# Side-chain choices in a helical minibinder against RsfS

The starting design was a 68-residue minibinder that laid two helices against the ribosomal silencing factor RsfS from Verrucomicrobiota.

Target sequence: MSDSLTLATACAKHANEIQAEAIEVLDLRGISSLADFFVICSATSLPHLKAVSRDVRHNTEKETGEGPRSSEGEASSQWLVIDYVDVVVHIFHEEKRDFYALEDLWSDAPRVELKFTSESASE

Starting binder: SRRERIRELRFENTRYFYRTVKALYDLYESVSGLGEEARKKLKKKILKILKELRKELDEAMEEFKESQ

A model of the two together, with the target as the first chain:
Amino acid sequence: MSDSLTLATACAKHANEIQAEAIEVLDLRGISSLADFFVICSATSLPHLKAVSRDVRHNTEKETGEGPRSSEGEASSQWLVIDYVDVVVHIFHEEKRDFYALEDLWSDAPRVELKFTSESASE
Amino acid sequence: SRRERIRELRFENTRYFYRTVKALYDLYESVSGLGEEARKKLKKKILKILKELRKELDEAMEEFKESQ
């Protein structure tokens, strides 16, 4: 059994492995009741959006033993949600990322530093 | 159990929030013929509604937790 930070980090890692873009993990603990973490990322096409959803769900379950409670949205709506209750993954087509502006609704939430993004070439 | 009841409400609230966002933005996209200024005002009103919904859901959850 993994805690919610471990689960959110796994979701973000697997999104990164299938080349989802603009991956953010919002720490909502003490900020919002809807989840402990949001994982937000972008896909470049409808097929890519479906692939991100599939791979995140499959590989996160393989790594952590956790399957989602539900999934919301159709690929045609350009916004898919994978709901693990304490972790919620939001996958947007890149053209809808700024339209929904989900990050603005929780602009007060700290962002989690992701190890796969913290190893920059400047080191 | 208390934990299960809290997590069930969390799950329900996330579904309500997602569906409300989707419905309001579908309405926003379906309204044609608005001038640019009216469209900006509509988007701002939608964002205000969503911020209030977040606040109300958070307050309801905190009250629920304290009653458990």

Helix 1 supplied most of the interface. Its Arg7 and Arg10 met acidic target loops, Phe11, Thr14 and Tyr18 lay across the target's strands, and Val21, Tyr25 and Tyr28 reached the helix carrying target Phe99 and Tyr100. Helix 2 ran from target Leu105 to the loop holding target Ser32 and Ser33.

All structures and binding effects here were computed, and would need experiments to confirm them. Each candidate was built on the parent sequence, meaning the best design at that point, and compared with it.

## The serine loop and the acidic patch

The first candidate combined F11M, T14V, K51E and D58Y, and was predicted to be detrimental to binding. Binder Asp58 had hydrogen-bonded to target Ser32 and Ser33, whereas tyrosine only rested against that loop. Met11 lost the phenyl ring's contacts with target Ser70 and Asp83, Val14 gave up a hydrogen bond to the backbone of target Leu34, and Glu51 left target Leu105. Any of these losses could have contributed, and the parent sequence was kept.

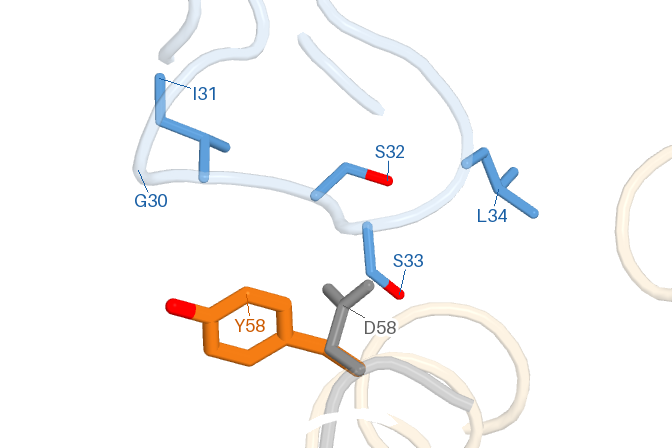
D58Y beside target Ile31, Ser32 and Ser33, with the old side chain in gray, the new one in orange and target residues in blue. Dashes in these pictures mark polar contacts in a single prediction; the discussion ignores those that don't recur across predictions.

After R7F alone, the binder was expected to bind more loosely. Phenylalanine still lay against target Val85 but could not reproduce arginine's salt bridge to target Asp86. Binder Tyr18 also lost its hydrogen bond to the backbone of target Gly73. Hydrophobic contact was apparently a poor substitute for a polar partner to the aspartate.

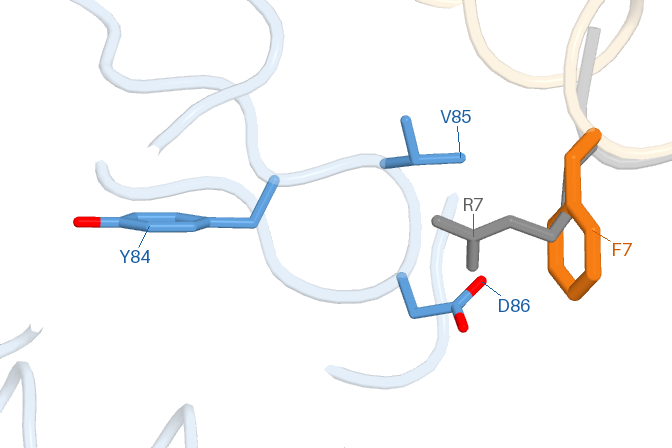
R7F next to target Tyr84, Val85 and Asp86.

## The strands and the Phe99 helix

Following T14R, R15K, K22R and Y25A, modelled binding was much weaker. Binder Arg14 gained a salt bridge to target Asp83, and Arg22 hydrogen-bonded to target Ser77 and the Trp79 backbone, where lysine had only grazed. However, Lys15 lost the salt bridge to target Glu72, Ala25 offered target Phe99 and Tyr100 only a methyl group, and Tyr18 shifted from target Glu72 and Val81 toward Val88 and His90. The new polar bonds may not have paid for the lost ring and for putting a charge among nonpolar residues.

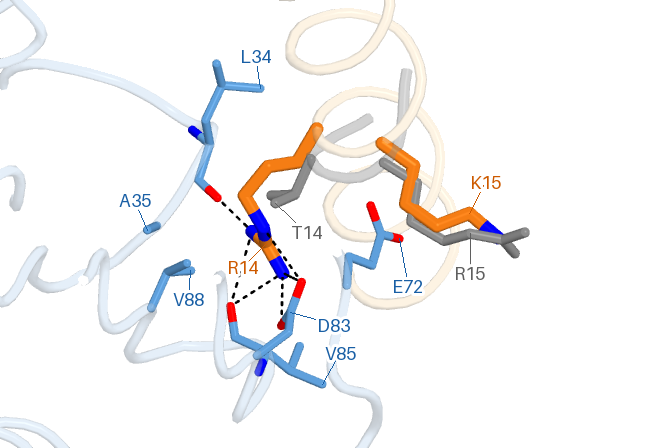
T14R and R15K with target Leu34, Glu72, Asp83, Val85 and Val88.

With E29Q, the predicted interface was about as good as that of the parent sequence, which stayed in place. Glutamate had paired with target Lys96 and touched target Phe99, while glutamine only brushed the lysine. This peripheral salt bridge therefore seemed to be worth little.

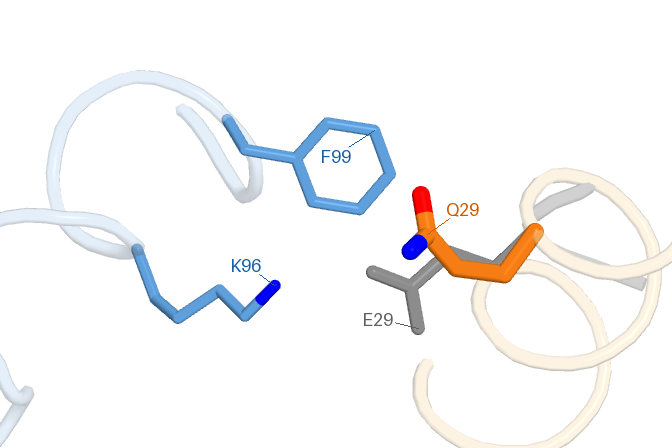
E29Q near target Lys96 and Phe99.

## The ends of the binding face

For binding, the set R7M, Y28N, K43E and K51L was computed to be detrimental. Binder Met7 kept target Val85 but lost Asp86, as phenylalanine had. Asn28 and Glu43 both let go of target Phe99, while Leu51 simply preserved the contact with target Leu105. The cost could have come from either end of the interface.

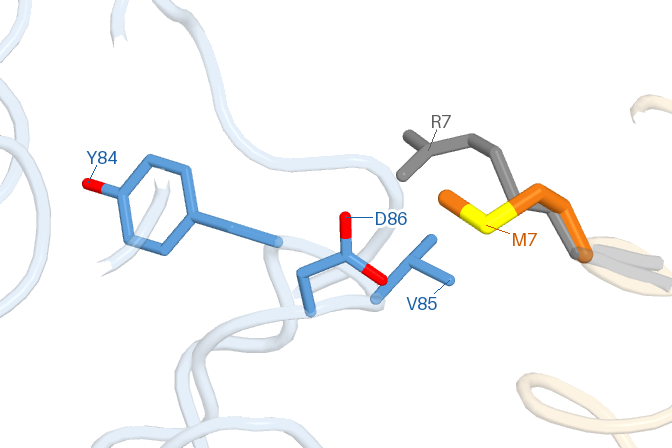
R7M beside target Tyr84, Val85 and Asp86.

After R19L, Y28F, K43M and D58E, the prediction was for far looser binding. Binder Leu19 lost the salt bridge to target Glu72. Phe28 still touched target Phe99, and Met43 exchanged a hydrogen bond to that residue's backbone for packing. Glu58 held target Ser32 but no longer Ser33, suggesting that the shorter aspartate fitted this loop better, though its share of the loss was not isolated.

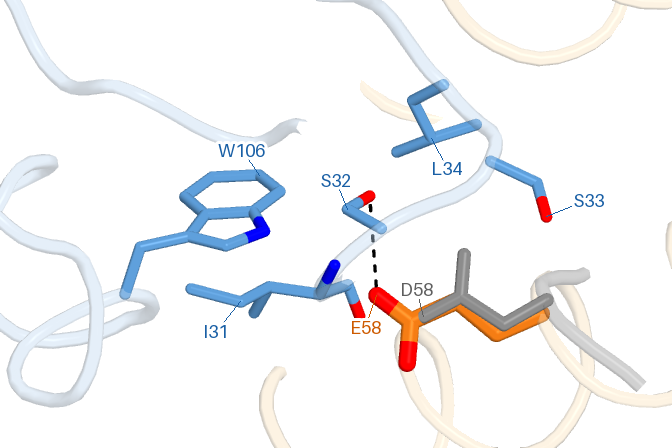
D58E at the target loop from Ile31 to Leu34, with target Trp106.

Following R7G, E8S, R10K and E29L, the binder was predicted to hold the target much more weakly. Gly7, Ser8 and Leu29 gave up salt bridges to target Asp86, Arg69 and Lys96, respectively. Lys10 retained arginine's bridges to target Asp36 and Asp86, but lost its packing against Leu34 and Ala35 and its bond to the Ser33 backbone. Since E29Q had been tolerated, the changes near the start of helix 1 were the likelier cause.

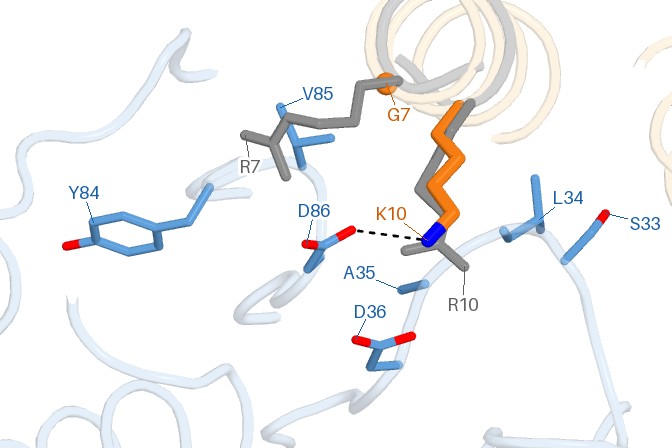
R10K and R7G with target Ser33, Leu34, Ala35, Asp36, Val85 and Asp86.

## The strand surface and Trp79

With T14F, the interface was predicted to be better than that of the parent sequence. Threonine had touched target Val88 and hydrogen-bonded to the Leu34 backbone. Phenylalanine gave up that bond and settled against target Phe38, Val81, Val88 and His90. Binder Lys22 and Leu57 also picked up contacts with target Trp79 and Leu34, respectively. The ring probably filled a largely nonpolar site that threonine was too small to cover, and this candidate became the parent sequence.

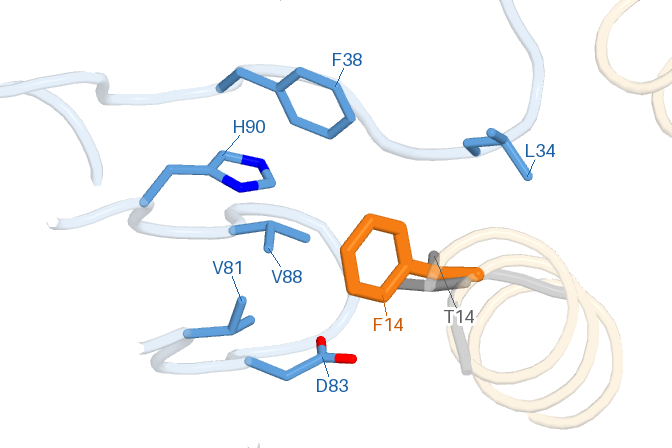
T14F among target Phe38, Val81, Val88 and His90.

Adding F11Y, V21H, K22R and Y28L was computed to benefit binding. Binder Tyr11 kept the old ring's contacts and added a hydrogen bond to target Ser70. His21 stayed on target Trp79, reached Leu102, and traded valine's packing on Tyr100 for a bond to its backbone. Arg22 added bonds to target Ser77 and the Trp79 backbone, while Leu28 lost target Phe99. Nearby, binder Asp26 bonded to target Tyr100, and binder Arg19 paired with target Glu72.

Adding hydrogen bonds while retaining most of the packing plausibly explained the gain, but no single replacement could be credited. All four joined Phe14 in the parent sequence.

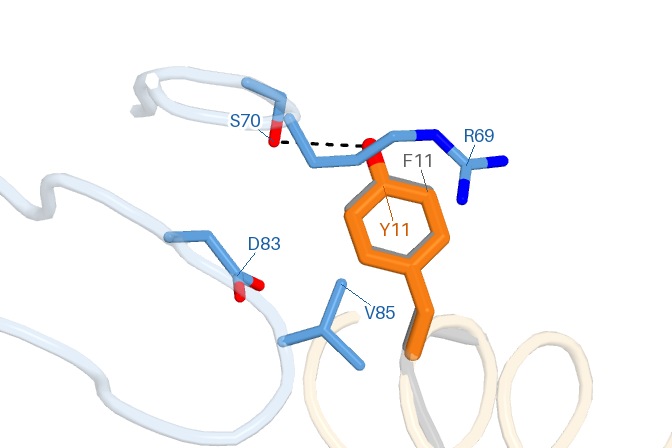
F11Y against target Arg69, Ser70, Asp83 and Val85.

After F14I, H21V, Y25W and E29N, binding was expected to be far looser. Binder Ile14 touched target Leu34 and Phe38 but no longer Val81, Val88 or His90. Val21 kept only target Trp79, Trp25 lost target Ala101, and Asn29 lost the bridge to target Lys96. Given the T14F result, removing the ring at position 14 was a likely contributor.

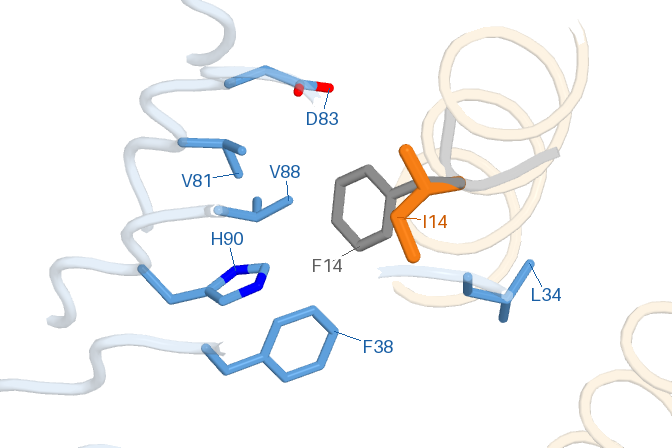
F14I with target Leu34, Phe38, Val81, Val88 and His90.

Following R10K, F14M, D26Y and L50Q, predicted binding was weaker. Binder Lys10 again missed the backbone of target Ser33. Met14 reached target Leu34, Phe38 and Val88 but not Val81 or His90, Tyr26 lost aspartate's hold on target Tyr100, and Gln50 put a polar group against target Leu105. New contacts from binder Lys43 and Leu47 apparently did not compensate.

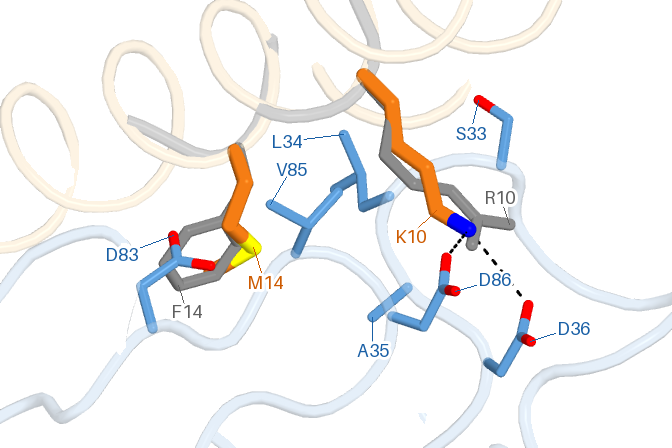
R10K and F14M near target Ser33, Leu34, Asp36, Asp83 and Asp86.

## The edge at Ser33

With M61F, the modelled interface was about equal to that of the parent sequence. Phenylalanine leaned on target Ser33 as methionine had, and binder Leu57 slipped off target Leu34. The ring found no additional partner, which may be why it brought no benefit.

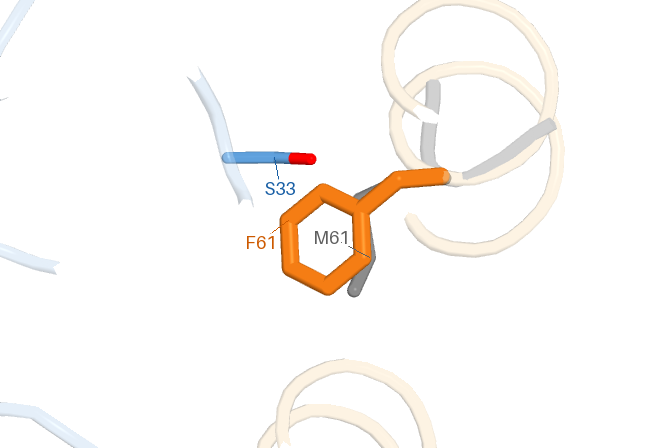
M61F beside target Ser33.

As far as predicted binding went, M61H was neutral too. Histidine made the same contact with target Ser33, with the same loss at binder Leu57. This position seemed fairly indifferent to side-chain chemistry, and Met61 was retained.

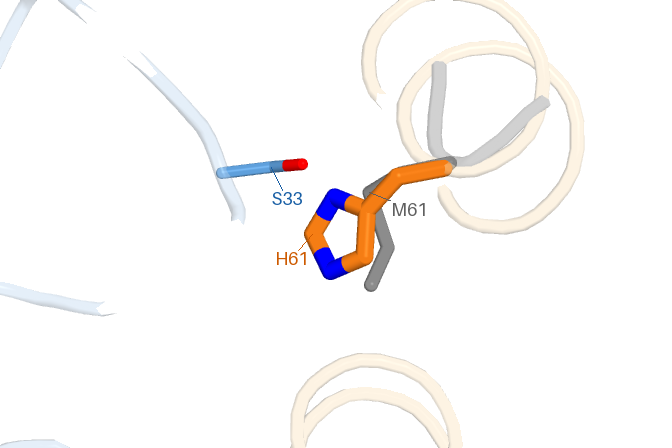
M61H beside target Ser33.

## From the strands out to the flanking loops

After F14M, H21M, Y25A and E52K, the binder was predicted to bind more loosely. Met14 again fell short of target Val81 and His90. Met21 packed more widely than histidine but lost the backbone bond to target Tyr100, from which binder Asp26 also came away. Ala25 lost target Ala101, and position 52 made no stable contact before or after. The extra packing probably could not offset the missing rings and hydrogen bonds.

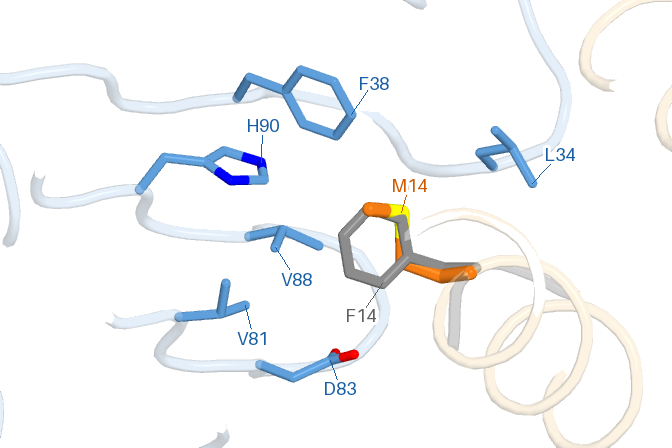
F14M with target Leu34, Phe38, Val81, Val88 and His90.

Following R7H, E8D, R22E and R54E, computed binding was weaker. Binder His7 hydrogen-bonded to target Asp86 in place of the salt bridge, and Asp8 still paired with target Arg69. The charge reversals looked more costly: Glu22 lost the bonds to target Ser77 and Trp79, and Glu54 lost the bridge to target Asp108, despite bonding to target Ser32 and Trp106.

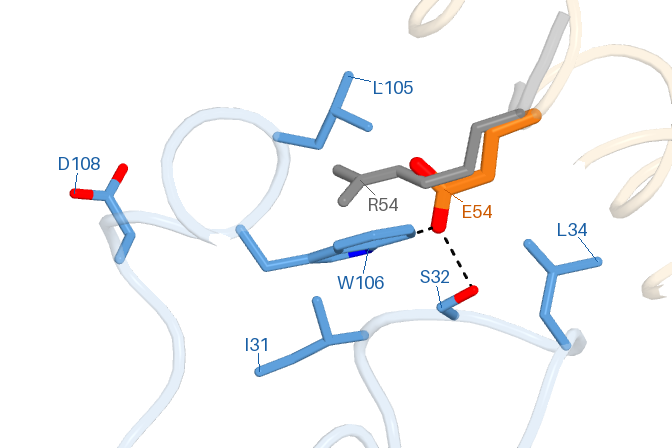
R54E among target Ser32, Leu34, Trp106 and Asp108.

With R7Q, the predicted interface roughly matched that of the parent sequence, so Arg7 stayed. Glutamine lost the packing on target Val85 but replaced the salt bridge to target Asp86 with a hydrogen bond, while binder Lys43 gained a bond to the backbone of target Asp98. Set beside R7F, made on an earlier parent sequence, this suggested that a polar link to the aspartate mattered more than a full charge.

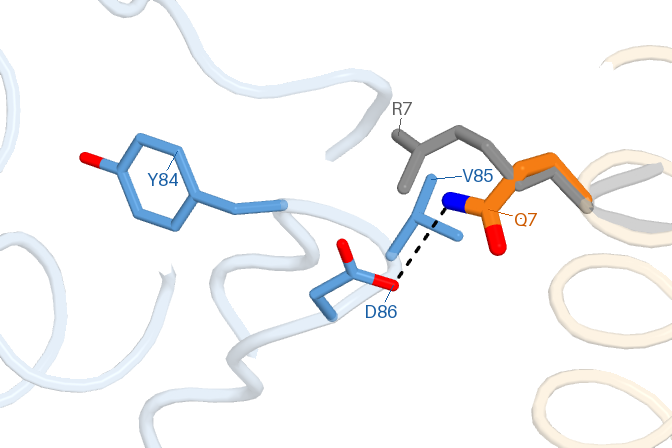
R7Q next to target Tyr84, Val85 and Asp86.

After F17Y, R19K, R22W and R54E, looser binding was predicted. Binder Tyr17 lost target Leu105, perhaps because its hydroxyl suited that nonpolar patch poorly. Lys19 and Glu54 lost their bridges to target Glu72 and Asp108, respectively. Trp22 lay against target Ser77, Trp79 and Tyr100 without arginine's hydrogen bonds. These effects could not be separated, and the parent sequence stood.

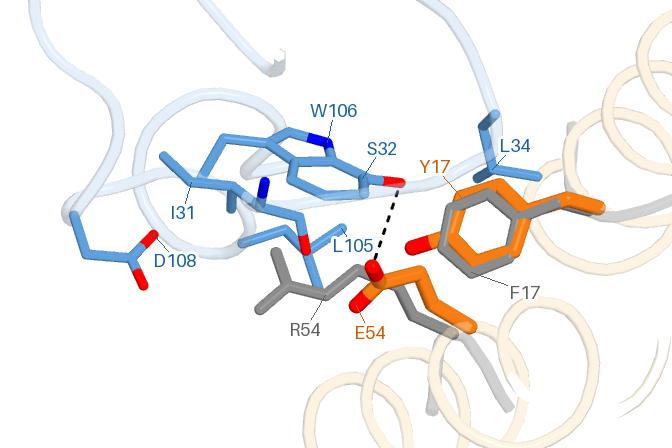
R54E and F17Y with target Ser32, Leu34, Leu105, Trp106 and Asp108.

## The whole interface

The best design carried F11Y, T14F, V21H, K22R and Y28L. It was predicted to bind far better than the starting design, with a confidently modelled interface.

Final binder: SRRERIRELRYENFRYFYRTHRALYDLLESVSGLGEEARKKLKKKILKILKELRKELDEAMEEFKESQ

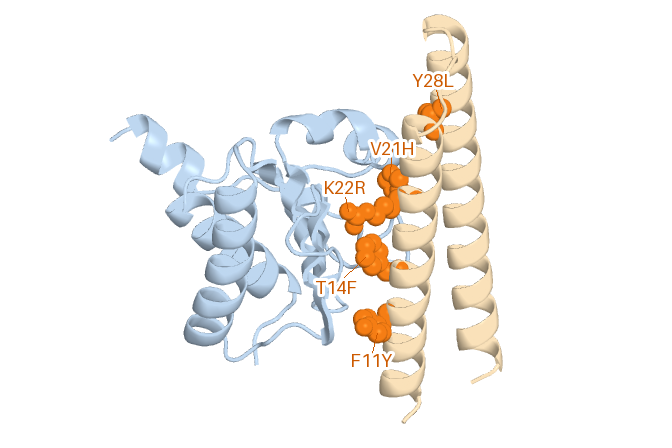
The final complex, with the target in pale blue, the binder in pale orange and side chains that differ from the start as orange spheres.

The predictions most clearly favored phenylalanine at binder position 14, against target Phe38, Val81, Val88 and His90. Around it, they favored a group of side chains that both packed and hydrogen-bonded: Tyr11 at target Ser70, His21 at the backbone of target Tyr100, and Arg22 at target Ser77 and Trp79. Position 7 did best with a partner for target Asp86, either arginine or glutamine.

Combined replacements gave less direct support for keeping binder Phe17 and Tyr25 on nonpolar patches, arginines at 10, 15, 19 and 54 facing target carboxylates, and Asp58 on the target's serine loop. Binder positions 29 and 61 tolerated the single replacements tried. The predictions argued against a purely hydrophobic residue at 7 and, more tentatively, against aliphatic residues at 14, alanine at 25 and acidic residues at 22 or 54.